The target is an N-acetyltransferase domain-containing protein from an unclassified Nitrospirota bacterium, possibly one domain of a longer chain: MNIETASEQDLDRILQLQKKAFHGQAAIYNDFTLPSLTQTLDDVKKEFQFKAIYKVELDGTIIASVRCFVKDRTLHIEKLIVHPDLQNRGIGTTIMHEIEKRYSAVVDRYELSTGHKSARNLHIYHKLGYREMRQERLNDNCNLIVMEKRLDNTNPAEG
The starting binder is an 89-residue minibinder: MSERIKELLEQMAKEEDPDKLLELAKELKEAVKKADLEKYKKEVAINLINQIIYMFKDFSPEVERQILELVDMAFVLIFPGEKIDKEKR

Here is the predicted structure of the unmutated complex.
């Protein structure tokens, strides 16, 4: 699986994939006004100016994407999306492992969020070693669970 | 070629003029694009440099501190185990 940086020409296709991937989430939360469903191409272009946007292609089709940026020695990971027909095959987990590996020498921790009713995502991130930090209200129908994973830079242990 | 990248990063760590710092960041981006680096290191470095360049849209002393943190991170990524030469006491 080849994970590579998106170009500006990829952004519309990534946005369309995002809307497909989050459509099921809208039903779970009974809210079709979720930010991931209402984001515009112009919004994505603004993010692209400072966020890393990665893509995974299969036979010329973008099937997965993730976005991230660094602040205060933290990698903020956002918008991990996998095509609905390809979910539950370990693609998201593989992407997360690779992104974490790429930044592990330069950050102290990783941070992400996911919806409070997104049980599959919560399970995946917990398995990857993320722990819940706090819960934030997104709107009347959805809370975000903010999760983190800290890197251990003290090997070997100090006596 | 890697010497040029190291020189640019060390110049950026010492530079106090925001206009010159921005020019160094742009020059660094072009040097990294041409460098013989592992693909992932090149991609991460370019993304860090893009963040640096973007931050000049609303420059301030606090933003400068964050830029210099990103410069240090790019150095650690490209030159692991080495120390960046800064004009610190």

The target site combines strand residues Ala52, Tyr54, Cys68, Phe69, Val70 and Lys71 with helix residues Lys46, Gln49, Phe50, Glu98, Arg102 and Tyr103, and with loop residues Glu4, Thr5, Lys51, Asp72, Ala105 and Val106. It is therefore partly greasy, partly charged, and edged with exposed backbone. The binder meets it with helices 3 and 4. Structures and binding outcomes alike come from computation; nothing here has been measured. Each variant is built on the running best, which at first is the starting design.

The first variant carries Glu43 to Gly, Gln51 to Ile and Leu70 to Val. In the starting design, Glu43 on helix 3 forms a salt bridge with target Arg102 and hydrogen-bonds to the backbone of Thr5. Gln51, further along that helix, lies against Phe50 and Phe69 and hydrogen-bonds to the backbone of Val70, while Leu70 on helix 4 covers Val70. Predicted affinity for the target after these substitutions: reduced. The running best stays. Gly43 only grazes Thr5 and Tyr54, Ile51 keeps greasy contact with Phe50 and Val70 but has no hydrogen bond, and Val70 of the binder reaches nothing steadily. A likely reason is the loss of polar and charged partners, though the three changes cannot be separated.

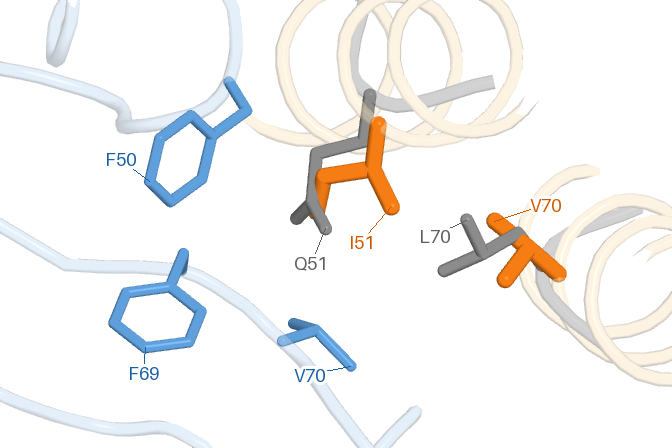
Gln51 to Ile and Leu70 to Val in close-up, with the old side chains gray, the new ones orange, and target residues Phe50, Phe69 and Val70 blue. In every panel, a dashed line is a polar contact in that particular model; the text counts only contacts that most of the models share.

The next variant combines Tyr40 to Trp, Glu43 to Thr and Tyr54 to Thr, all on helix 3. Tyr40 rests against Arg102, Glu43 has the contacts already described, and the binder's Tyr54 lies over Gln49 and Phe50. Against the running best, this variant loses on predicted affinity by a wide margin, and it is not kept. Trp40 still covers Arg102, and Thr43 hydrogen-bonds to Thr5 while touching the target's Tyr54, but the salt bridge is gone. Thr54 reaches only Phe50, probably because it is much smaller than Tyr.

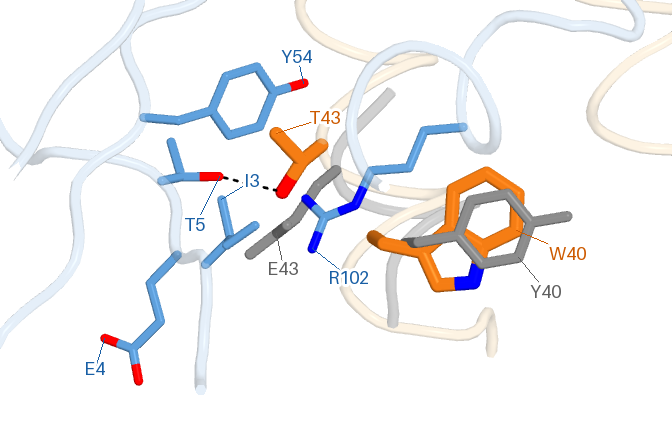
Tyr40 to Trp and Glu43 to Thr, shown with target residues Ile3, Glu4, Thr5, Tyr54 and Arg102.

Lys39 to His, Leu48 to Ile and Gln51 to Arg come next. On helix 3, Lys39 forms a salt bridge with Glu4, Leu48 sits on Val70, and Gln51 bridges the two phenylalanines and the Val70 backbone. The binder bearing all three substitutions is predicted to stick to the target far worse than the running best, which remains in place. His39 and Ile48 have no steady partner. Arg51 keeps Phe69 and the backbone hydrogen bond but not Phe50. The lost contacts at 39 and 48 plausibly outweigh new ones elsewhere, such as a salt bridge from Arg65 to Asp72.

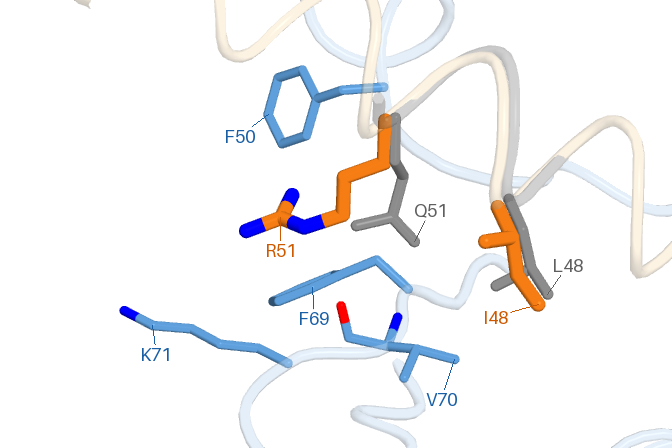
Leu48 to Ile and Gln51 to Arg, beside target residues Phe50, Phe69, Val70 and Lys71.

Another helix 3 variant has Leu48 to Asp, Asn50 to Gln and Tyr54 to Ile. Leu48 covers Val70, Asn50 merely brushes Gln49, and Tyr54 lies over Gln49 and Phe50. The computed guess is that this set weakens binding severely; the running best is unchanged. The model offers no dependable placement for this variant, so its new contacts cannot be read. A charged Asp facing apolar Val70 is one plausible cause.

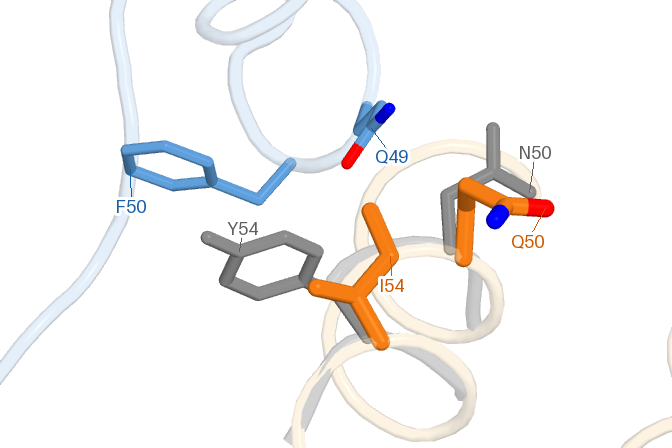
Asn50 to Gln and Tyr54 to Ile, laid onto the earlier design's pose, with target residues Gln49 and Phe50.

Gln51 to Phe is then paired with two helix 4 substitutions, Glu69 to Lys and Leu70 to Tyr. Glu69 sits near Asp72, a like charge, and Leu70 covers Val70. Together, the three seem to diminish predicted affinity greatly, and none is carried forward. Phe51 still meets Phe50 but gives up Phe69 and the backbone hydrogen bond. Lys69 only grazes Asp72, so the charge reversal earns no salt bridge. Tyr70 both touches Val70 and hydrogen-bonds to its backbone. The loss of the polar contact at 51 may contribute.

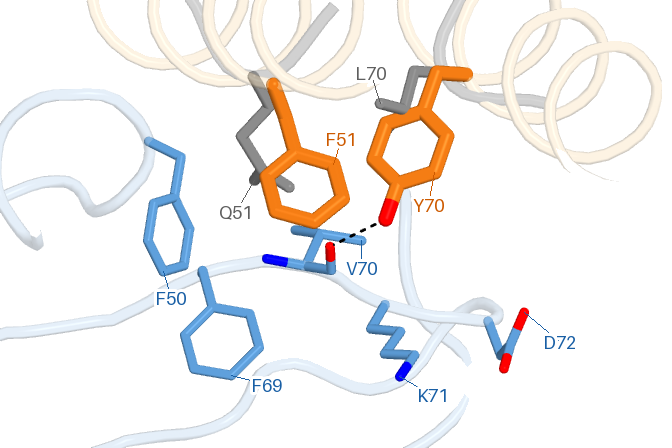
Gln51 to Phe and Leu70 to Tyr, with target residues Phe50, Phe69, Val70, Lys71 and Asp72.

The next variant changes helix 4 alone: Met73 to Leu, Val76 to Leu and Leu77 to Trp. Met73 spans Val70 and Val106, Val76 touches Val106, and Leu77 sits at the edge of Arg102 and Val106. For binding to the target, this combination is predicted to be strongly detrimental, and the running best holds. Leu73 shifts to Arg73 and Val106, Leu76 only skims Ala105, and Trp77 gains Ala105 and Val106. The large Trp may be too bulky for this edge, since Gln51 also loses Phe50.

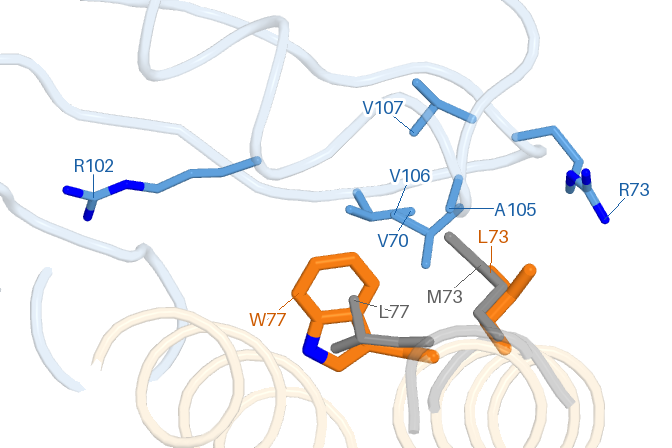
Met73 to Leu and Leu77 to Trp, near target residues Val70, Arg73, Arg102, Ala105, Val106 and Val107.

Tyr40 to Gly and Leu48 to Gln form the following pair. Tyr40 rests on Arg102 and Leu48 on Val70. Predicted affinity for the target after these substitutions: reduced, so neither is retained. Gly40 hardly meets Arg102, as expected without a side chain. Gln48 still touches Val70, but Gln51 loses both Phe50 and Phe69.

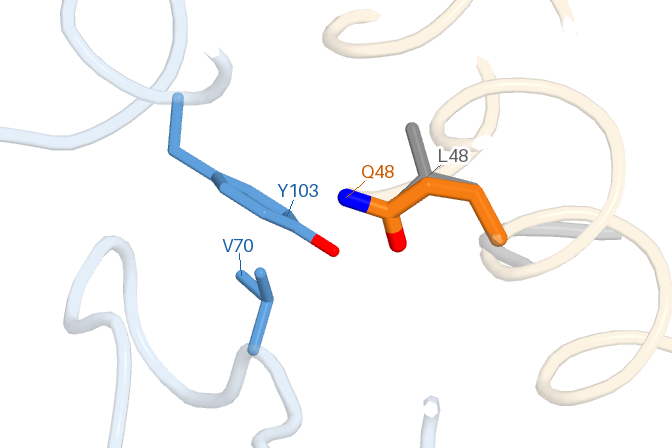
Leu48 to Gln, with target residues Val70 and Tyr103.

Glu43 to Ile and Leu77 to Ile are tested together. Glu43 holds Arg102 and the Thr5 backbone; Leu77 has only marginal contact with Arg102 and Val106. Against the running best, the variant loses on predicted affinity and is set aside. Ile43 touches the target's Tyr54 and Ile77 gains Val106, yet the salt bridge and hydrogen bond at 43 vanish. An uncharged side chain cannot pair with Arg102, which probably matters.

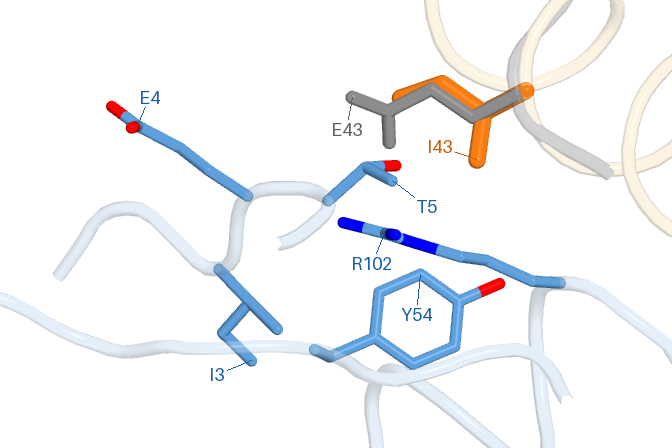
Glu43 to Ile, with target residues Ile3, Glu4, Thr5, Tyr54 and Arg102.

Asn47 to Arg, Leu48 to Ile and Leu77 to Phe follow. Asn47, in the middle of helix 3, lies against Ala52 and hydrogen-bonds to the target's Tyr54; Leu48 covers Val70, and Leu77 is peripheral. The binder bearing these substitutions is predicted to stick to the target much worse than the running best, which stands. No reliable placement emerges, so contacts do not explain the result. The size and charge of Arg47 are possible culprits.

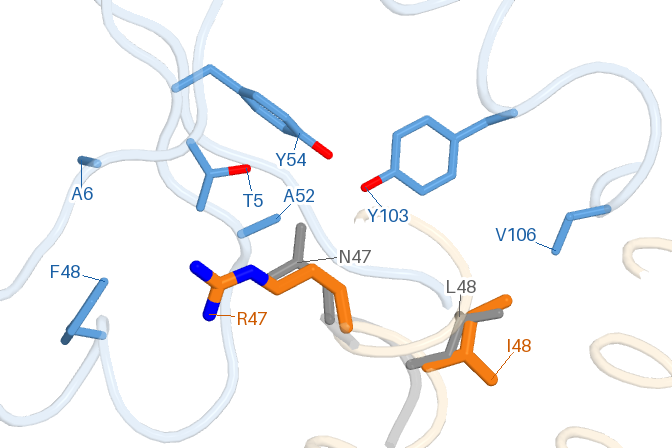
Asn47 to Arg and Leu48 to Ile, with target residues Thr5, Ala6, Phe48, Ala52, Tyr54, Tyr103 and Val106.

Tyr40 to Glu now appears with Val44 to Met. Tyr40 lies on Arg102, and Val44, one turn on, lies on Tyr103. The computed guess is that the pair weakens binding; the running best is kept. Glu40 gains a salt bridge with Arg102 but sits near Glu98, a like charge, and Met44 spans Arg102 and Tyr103. Meanwhile Glu43 loses its own Arg102 salt bridge and Gln51 loses both phenylalanines, which may cancel the gain.

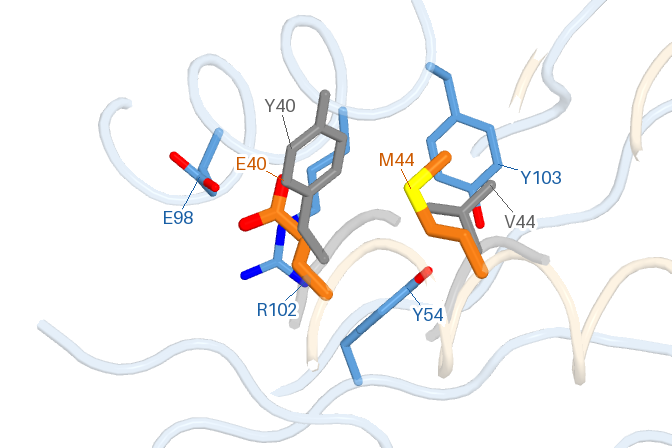
Tyr40 to Glu and Val44 to Met, with target residues Tyr54, Glu98, Arg102 and Tyr103.

On helix 4, Glu69 to Met joins Val76 to Leu. Glu69 sits by like-charged Asp72, and Val76 touches Val106. The pair seems to leave predicted affinity about intact, and the running best is not replaced. Met69 lies along Asp72 and Arg73, Leu76 keeps Val106, and Arg65 and Gln66 both reach Asp72. Removing a like charge may help locally, but no overall gain shows.

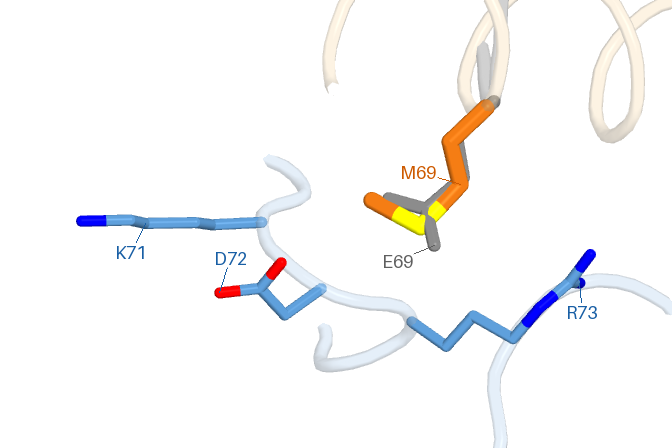
Glu69 to Met, with target residues Lys71, Asp72 and Arg73.

Lys39 to Val and Gln51 to Asn are next. Lys39 pairs with Glu4; Gln51 combines contact with Phe50 and Phe69 and a hydrogen bond to the Val70 backbone. For binding to the target, this pair is predicted to be highly detrimental, and it is dropped. Val39 finds no steady partner. Asn51 keeps the hydrogen bond but, being shorter, probably cannot also cover the phenylalanines.

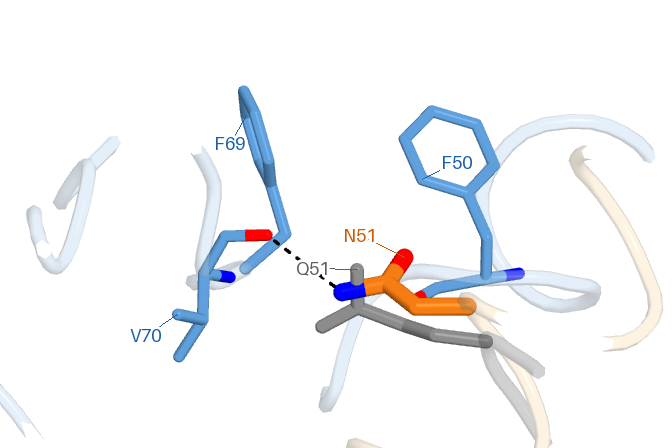
Gln51 to Asn, with target residues Phe50, Phe69 and Val70.

Asn50 to Gln returns, this time with Leu70 to Tyr. Asn50 brushes Gln49, and Leu70 covers Val70. Predicted affinity for the target after these substitutions: sharply reduced, leaving the running best as it was. Gln50 only grazes Phe48 and Gln49. Tyr70 hydrogen-bonds to the Val70 backbone but no longer covers the side chain, and Asn47 loses the target's Tyr54. Exchanging greasy cover for a polar contact may be a poor trade here.

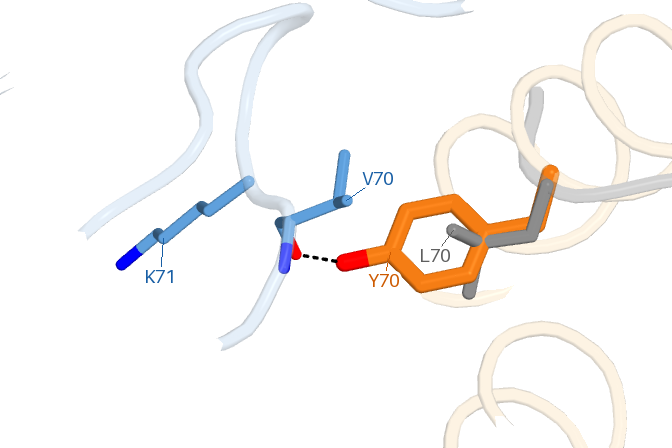
Leu70 to Tyr, with target residues Val70 and Lys71.

The next variant carries Asp36 to Lys, Tyr40 to Asp and Met73 to Ala. Asp36 lies in a loop without steady target contact, Tyr40 rests on Arg102, and Met73 spans Val70 and Val106. Against the running best, this variant wins on predicted affinity, and all three substitutions are carried forward. Asp40 forms a salt bridge with Arg102 despite nearby Glu98, and Ala73 keeps only Val106. Glu43 also hydrogen-bonds to Thr5, and Arg65 pairs with Asp72. Charge pairing at 40 is a reasonable explanation, but no single change can be credited.

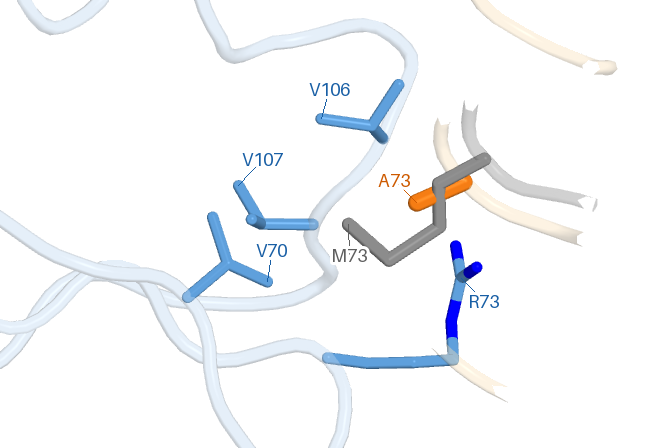
Met73 to Ala, with target residues Val70, Arg73, Val106 and Val107.

Built on that design, another variant has Glu16 to Thr and Asn47 to His. Glu16 is in a loop away from the target; Asn47 touches Ala52 and hydrogen-bonds to the target's Tyr54. The binder bearing both is predicted to stick to the target better than the running best and replaces it. His47 lies among Lys51, Ala52, Cys68, Phe69 and Tyr103, with hydrogen bonds to Tyr103 and to the backbones of Phe50, Ala52 and Cys68. Lys39 loses Glu4, and Glu43 loses the Thr5 backbone. An aromatic yet polar ring plausibly suits this mixed pocket, and Thr16 still touches nothing.

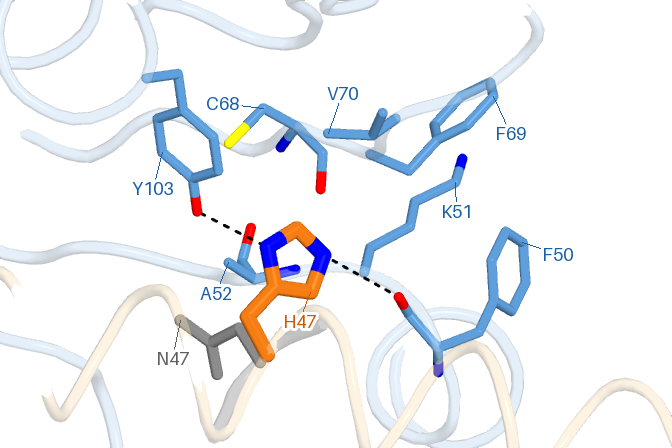
Asn47 to His, with target residues Phe50, Lys51, Ala52, Cys68, Phe69, Val70 and Tyr103.

Asp40 to Asn, Val71 to Ile and Glu87 to Ser are then tried on this newer design. Asp40 pairs with Arg102 and lies near Glu98; Val71 on helix 4 and Glu87 in a loop have no steady target contact. The computed guess is that the set leaves binding about unchanged, so the running best stays. Asn40 still rests on Arg102 without the salt bridge, while Ile71 and Ser87 remain clear of the target. Losing both the attraction to Arg102 and the repulsion from Glu98 may roughly balance.

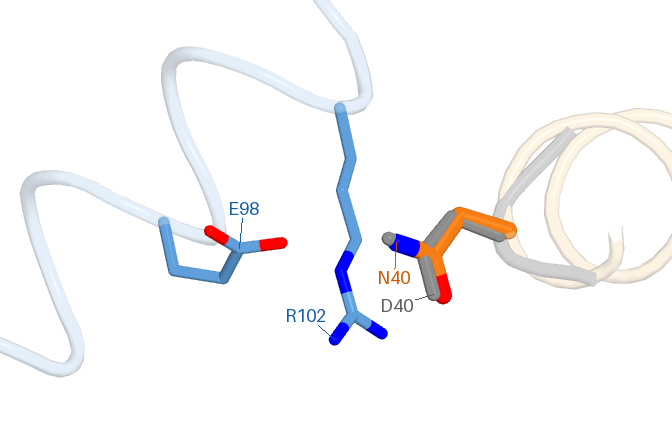
Asp40 to Asn, with target residues Glu98 and Arg102.

The overall best is the design with Glu16 to Thr, Asp36 to Lys, Tyr40 to Asp, Asn47 to His and Met73 to Ala, predicted to bind better than the start: MSERIKELLEQMAKETDPDKLLELAKELKEAVKKAKLEKDKKEVAIHLINQIIYMFKDFSPEVERQILELVDAAFVLIFPGEKIDKEKR

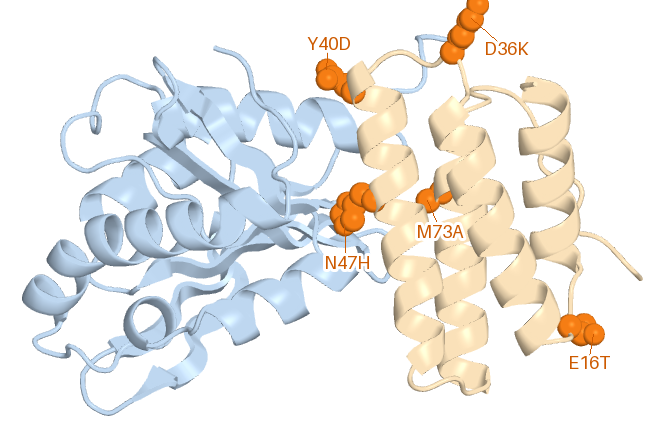
The whole final complex, with the target pale blue, the binder pale orange, and the side chains that differ from the start shown as orange spheres.

The predictions favor a binder whose helix 3 does most of the work, with helix 4 adding greasy cover. Position 47 favors a side chain like His, aromatic and able to hydrogen-bond, over Asn; Arg appears only in a variant that fares far worse. Position 51 favors Gln, which reaches both phenylalanines and the Val70 backbone; Ile, Arg, Phe and Asn each keep only part of that, always in losing combinations.

Position 43 favors an acid facing Arg102, since Gly, Thr and Ile all accompany losses. At 40, Asp appears in the best design, but Asn in company does about as well, and Glu beside Met44 does worse, so a charge there is neither clearly required nor sufficient. Leu is the safest choice at 48 and 70, against Val70, and Tyr at 54, over Gln49 and Phe50. At 73, small Ala is tolerated.

What to avoid, with the caution that every variant mixes substitutions, is trading Leu48 for a polar, charged or branched residue, shrinking Tyr54, or placing a large aromatic at 77. The Lys39 to Glu4 salt bridge looks dispensable, because the best design lacks it, although both variants that replace Lys39 fare far worse.